The target is a DUF302 domain-containing protein.

Target sequence: MKVSLSTTREKTTLAPTQLLIFGNPKVGTPLMKCGRTVAIDLPQKLLVWQNSEGTTSVAYNDPVYLGKRHQLSQACNALLKKVAGVLEAIALDAIR

Starting nanobody, numbered sequentially like the target: EVQLQASGGGFVQPGGSLRLSCAASGASIGQGPTGWFRQAPGKEREFVSAINTRYEVSHYYADSVKGRFTISRDNSKNTVYLQMNSLRAEDTATYYCAWLDRPGKGVFKVYWGQGTQVTVSS

All structures and binding outcomes described here were computed rather than measured.

Trial 1 made the replacement F108W in the binder's CDR3, where phenylalanine hydrogen-bonded backbone to backbone with target V58 and rested against target Y60. Predicted binding was on par with that of the starting design, which remained the incumbent. Tryptophan kept those contacts, added packing against V58 and E88, and hydrogen-bonded to target Y60. The site evidently had room for a larger ring, although the extra contacts brought no clear benefit.

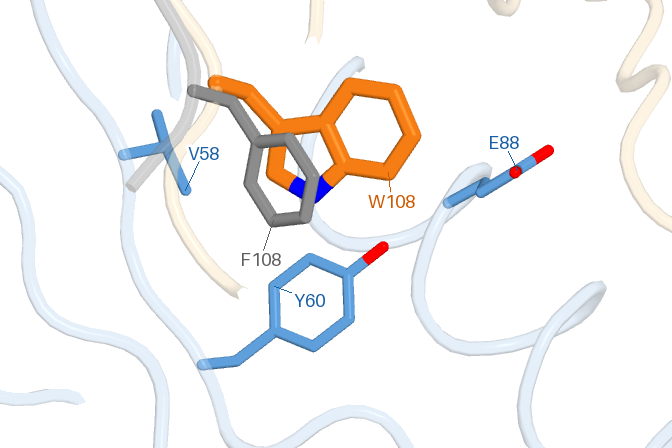
F108W beside target V58, Y60 and E88, with the old side chain gray, the new one orange and target residues blue. Dashes in these pictures mark polar contacts in a single prediction; the description keeps to bonds found in a majority of the models.

Trial 2 tested L100F in CDR3, where leucine lay against the target's helical A91 and L92. The variant behaved in the model as a compromised binder. It could not be placed reliably on the target, perhaps because a rigid ring fitted this nonpolar patch less well than leucine.

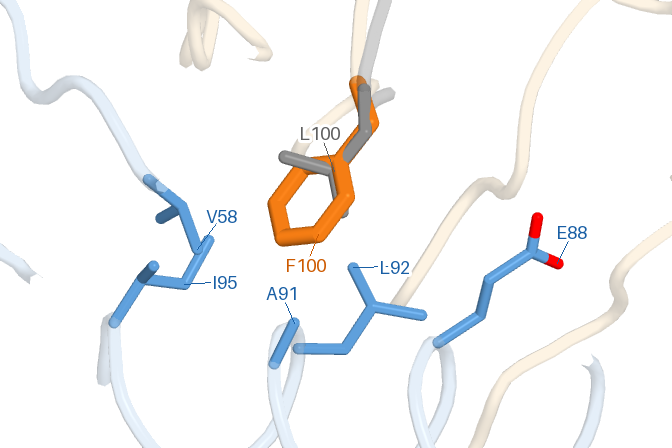
L100F with target V58, E88, A91, L92 and I95.

Trial 3 introduced Y55D in CDR2, removing a ring that touched target V64, K81 and A84. The modelled complex appeared about as stable as the incumbent's, and the replacement was not kept. Aspartate made no lasting contact, but binder T53 gained hydrogen bonds to target E88, and binder Y60 gained one to the target's V86 backbone. These may have offset the lost packing.

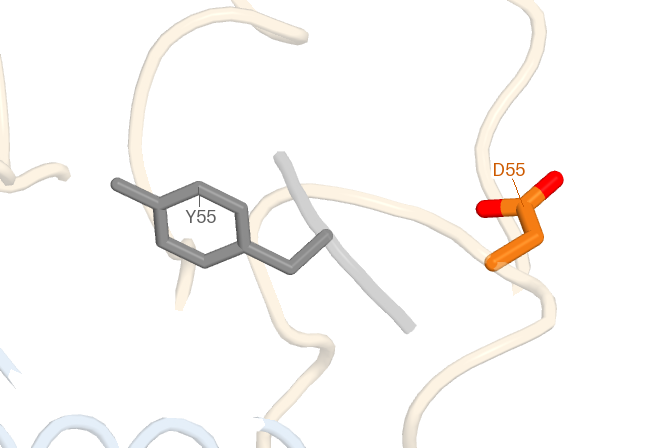
Y55D, with the old binder overlaid on the new pose and no target residue near enough to draw.

Trial 4 combined V107W and V110H in CDR3. V107 had touched target W49, while V110 paired with the backbone of target T56 and packed against T56 and I95. Predicted binding strength seemed lower than the incumbent's. No dependable binding arrangement emerged. Added bulk may have disturbed the pairing with the target's strand, but either replacement could have been responsible.

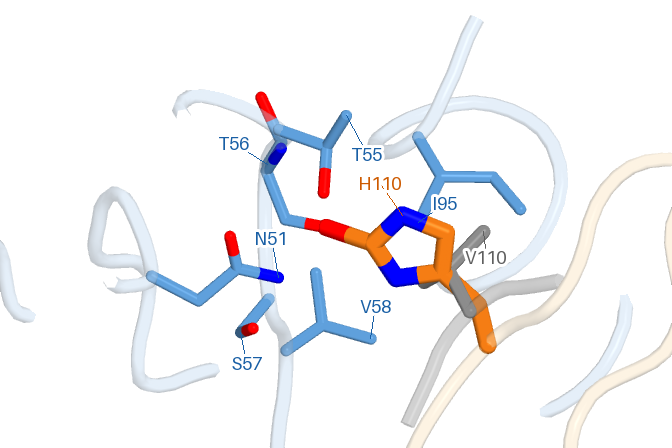
V110H with target N51, T55, T56, S57, V58 and I95.

Trial 5 made L100I, again changing the leucine that met target A91 and L92. Relative to the incumbent, this gave a poorer predicted binder, and its position on the target was uncertain. Isoleucine matches leucine in size but branches nearer the backbone, so shape probably mattered here as well as hydrophobicity.

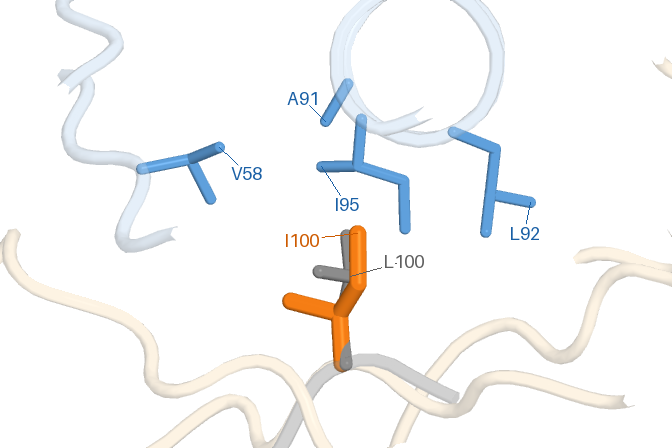
L100I with target V58, A91, L92 and I95.

Trial 6 tested R102L in CDR3, where arginine formed a salt bridge with target E88. The calculations suggested poorer binding and yielded no trustworthy pose. Leucine could not supply that bridge, and a nonpolar side chain may have been ill suited to the acidic surroundings.

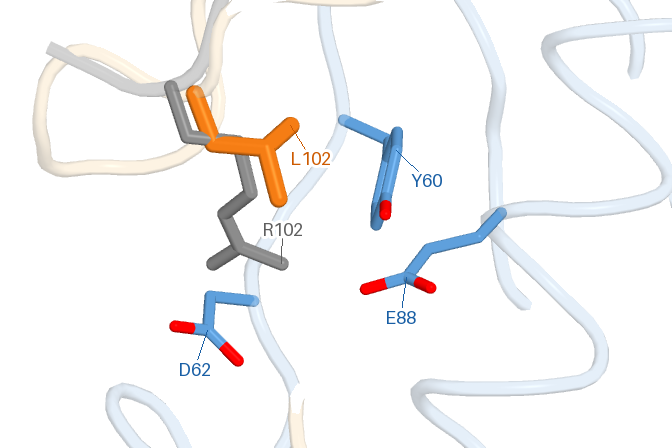
R102L with target Y60, D62 and E88.

Trial 7 introduced V110A, trimming the valine that paired with target T56 and touched T56 and I95. Binding was expected to be stronger, and this variant became the incumbent. Alanine preserved the backbone hydrogen bond and both packing contacts, while binder L100 now reached I95 too. The smaller side chain plausibly let CDR3 settle closer to the target.

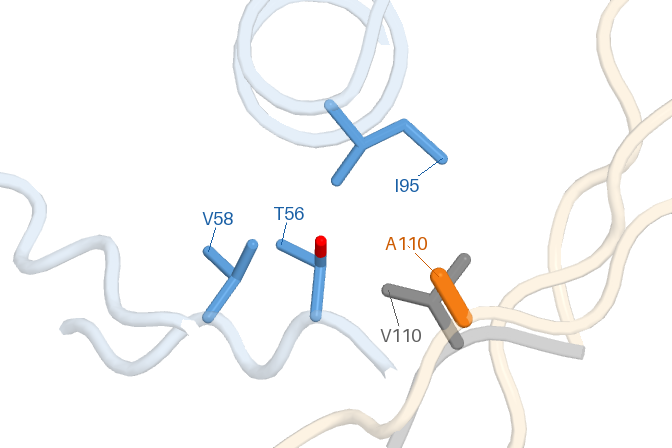
V110A with target T56, V58 and I95.

Trial 8 made F108Y, adding a hydroxyl to the ring that lay on target Y60 beside the backbone link to V58. The variant behaved computationally as an equivalent binder and was not retained. Tyrosine kept both contacts and hydrogen-bonded to target Y60 and E88. Such bonds may only have repaid the cost of displacing water from the polar groups.

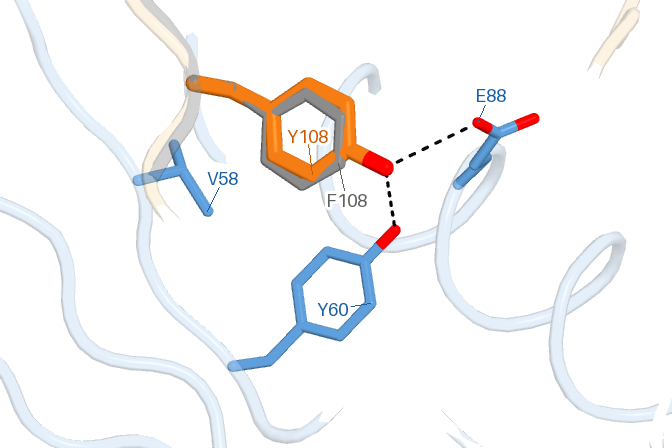
F108Y with target V58, Y60 and E88.

Trial 9 combined N52I and T53L in CDR2. In the incumbent, N52 touched target G85 and E88, and the T53 backbone hydrogen-bonded to E88. The predicted complex appeared about as stable as before, so the incumbent stood. Isoleucine packed against E88 and A89, leucine found no consistent partner, and binder Y60 lost its hydrogen bond to the G85 backbone. Nonpolar packing may have roughly balanced the polar losses.

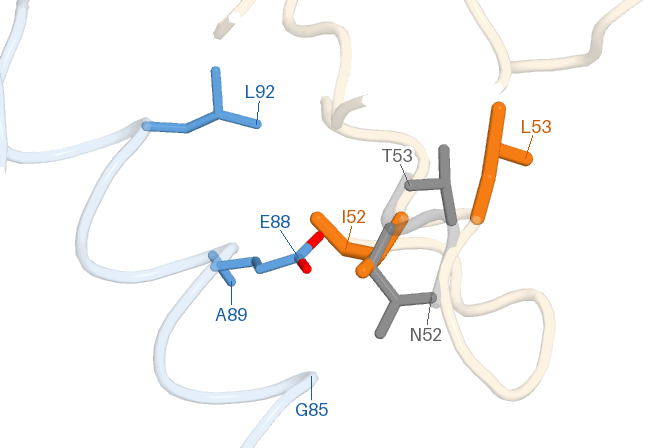
N52I and T53L with target G85, E88, A89 and L92.

Trial 10 tested P33S in CDR1, where proline sat against target E88 and L92. Computed binding strength seemed lower than the incumbent's. Yet serine retained both contacts and hydrogen-bonded to E88, and binder Y55 gained a hydrogen bond to target D62. The contacts did not explain the decline; proline's rigidity may have helped hold the loop in shape.

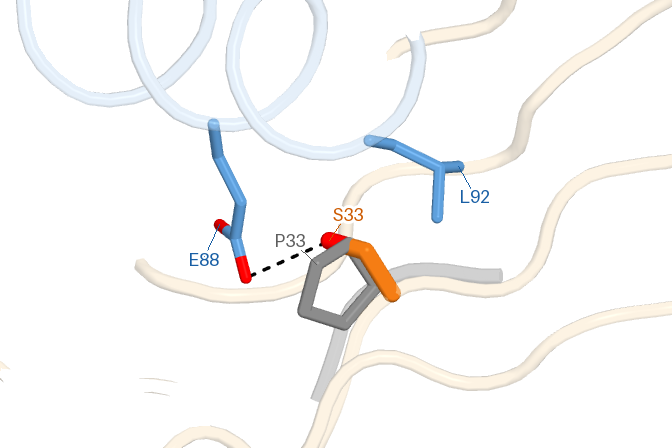
P33S with target E88 and L92.

Trial 11 introduced L100S at the leucine that by now touched target A91, L92 and I95. This made a far poorer predicted binder, with no well-defined placement. Small, polar serine presumably left the hydrophobic patch uncovered. Together with phenylalanine and isoleucine, it pointed to a site needing both leucine's nonpolar bulk and its shape.

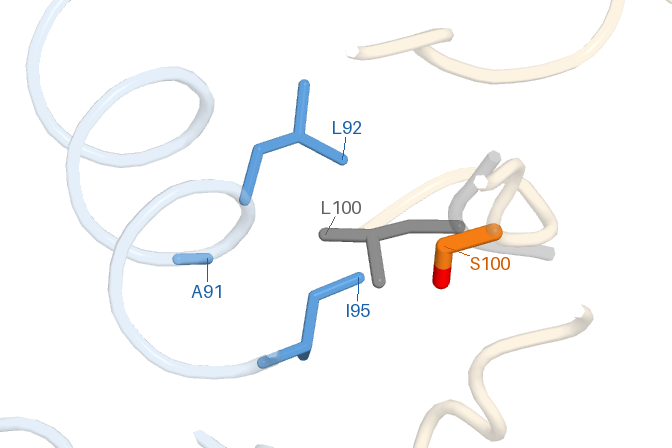
L100S with target A91, L92 and I95.

Trial 12 paired P103K with F108W in CDR3. P103 had no regular target contact, while F108 still met target V58 and Y60. The modelling suggested better binding, and both replacements passed into the new incumbent. Lysine also stayed clear of the target. Tryptophan kept the V58 backbone bond, hydrogen-bonded to target Y60 and packed against Y60 and E88, while framework R45 gained contact with target R96. F108W alone had been neutral before V110A was present, so the gain could not be assigned to either replacement.

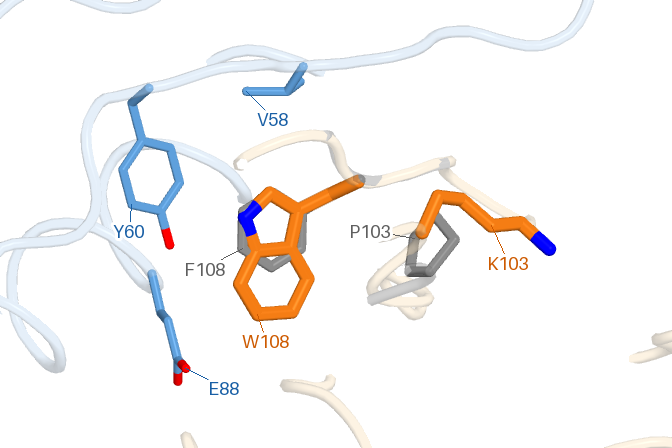
F108W and P103K with target V58, Y60 and E88.

Trial 13 combined G35W in CDR1 with K109R in CDR3. G35 only grazed target L92, whereas K109 formed a salt bridge with target E53 and lay against T55. Binding was expected to be far weaker than the incumbent's, and no convincing complex was found. Arginine preserved the charge, making crowding by tryptophan a plausible cause, but neither replacement was tested alone.

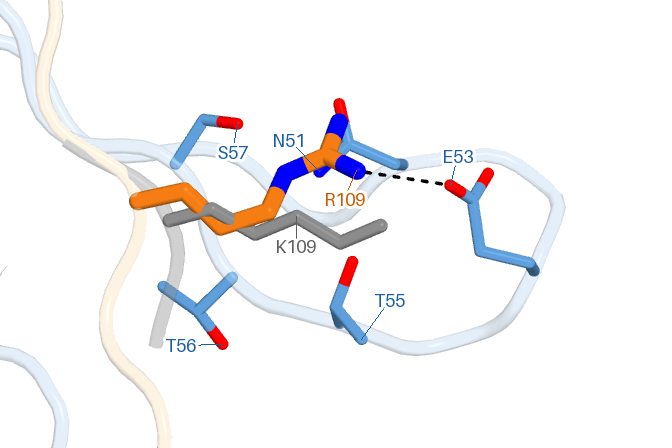
K109R with target N51, E53, T55, T56 and S57.

Trial 14 made G106Y and A110W in CDR3. G106 bonded backbone to backbone with target Y60; A110 did so with T56 and also touched I95. The variant behaved in the model as a severely compromised binder, without a settled pose. Large rings at both ends of this paired segment may have kept it from the target's strand, though their separate effects were unknown.

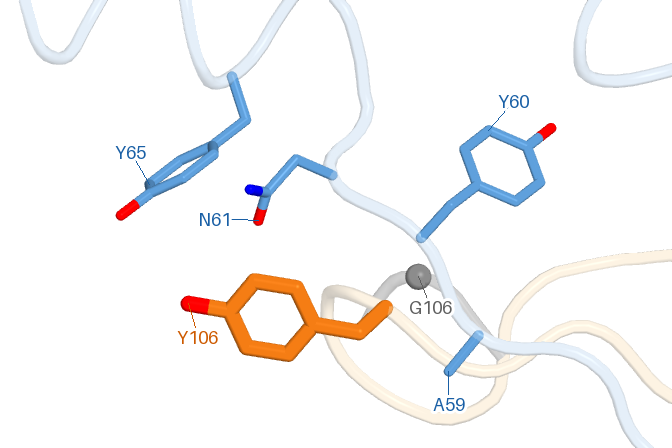
G106Y with target A59, Y60, N61 and Y65.

Trial 15 tested R102E, reversing the charge of an arginine that now bridged to target D62. The computed complex appeared about as stable as the incumbent's, and arginine was retained. Glutamate made no persistent contact. Binder Y55 gained packing and a hydrogen bond with D62, while W108 lost its hydrogen bond to target Y60 and its contact with E88. The salt bridge thus seemed dispensable in this design. The earlier loss with leucine might have reflected its nonpolar character or the different starting point.

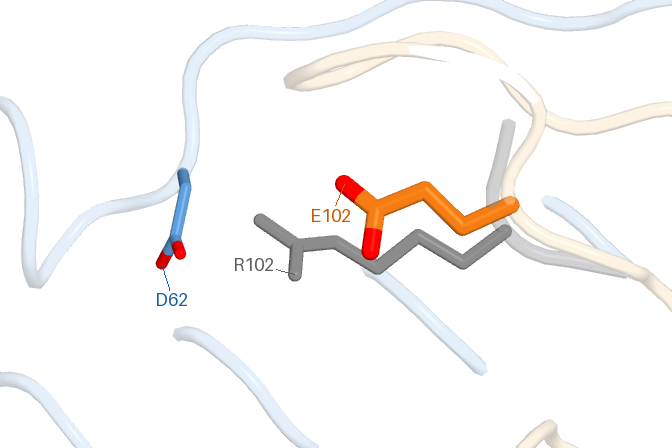
R102E with target D62.

Trial 16 introduced A110D at the alanine that met target T56 and I95. Predicted binding strength seemed lower than the incumbent's. Aspartate kept the existing contacts and even added a hydrogen bond to the T56 backbone. The cost of partly burying a charge beside nonpolar I95 probably outweighed that bond.

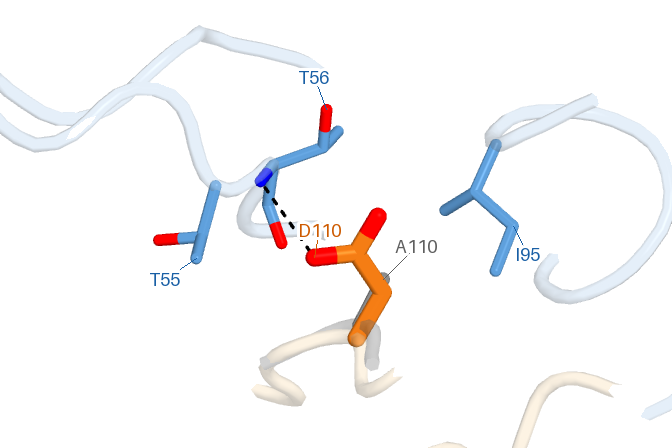
A110D with target T55, T56 and I95.

Trial 17 made S58T in CDR2, at a serine with no sustained target contact. This gave a better predicted binder, which became the incumbent. Threonine made no steady contact either. Elsewhere, binder K105 came to rest against target D62, though also near the like-charged K68, while binder R45 and V107 lost their contacts with target R96 and W49. These shifts did not readily explain the gain, which may have arisen indirectly through loop conformation.

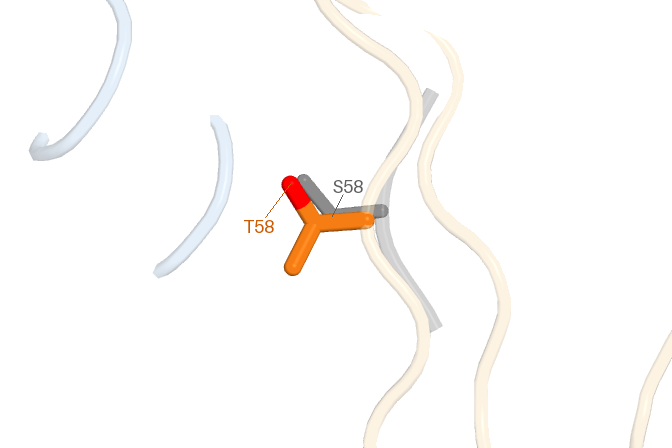
S58T, with no target residue near enough to draw.

The best design overall carried S58T, P103K, F108W and V110A. Its interface was modelled with confidence, and it was predicted to bind far better than the starting nanobody.

Final sequence: EVQLQASGGGFVQPGGSLRLSCAASGASIGQGPTGWFRQAPGKEREFVSAINTRYEVTHYYADSVKGRFTISRDNSKNTVYLQMNSLRAEDTATYYCAWLDRKGKGVWKAYWGQGTQVTVSS

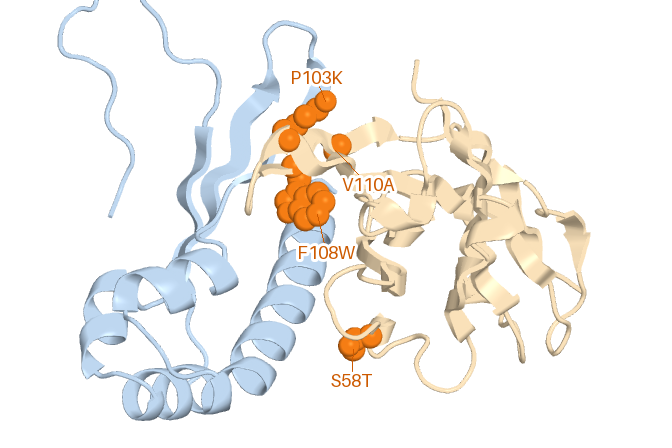
The whole final complex, with the target pale blue, the binder pale orange and side chains that differ from the start as orange spheres.

For this target, the predictions favored a CDR3 that paired through binder positions 106, 108 and 110 with the backbones of target Y60, V58 and T56. Position 110 did best with small, nonpolar alanine, while 108 accepted all three aromatic side chains tried. The best design also kept glycine at 106 and the salt bridge from K109 to target E53.

On the target's helix, A91, L92 and I95 favored leucine at binder position 100, and the surface at E88 and L92 favored proline over serine at 33. Framework F37 and W112 extended the nonpolar cover, while binder T53 and Y60 supplied hydrogen bonds. Positions 52, 53 and 55 tolerated change, and threonine at 58 helped without a steady contact.

The predictions argued against other side chains at 100, leucine at 102, charge at 110, and pairs of replacements that put large rings at 35, 106, 107 or 110. Extra hydrogen bonds alone were a poor guide to predicted binding, and a close fit along the strand and the hydrophobic patch appeared to matter more.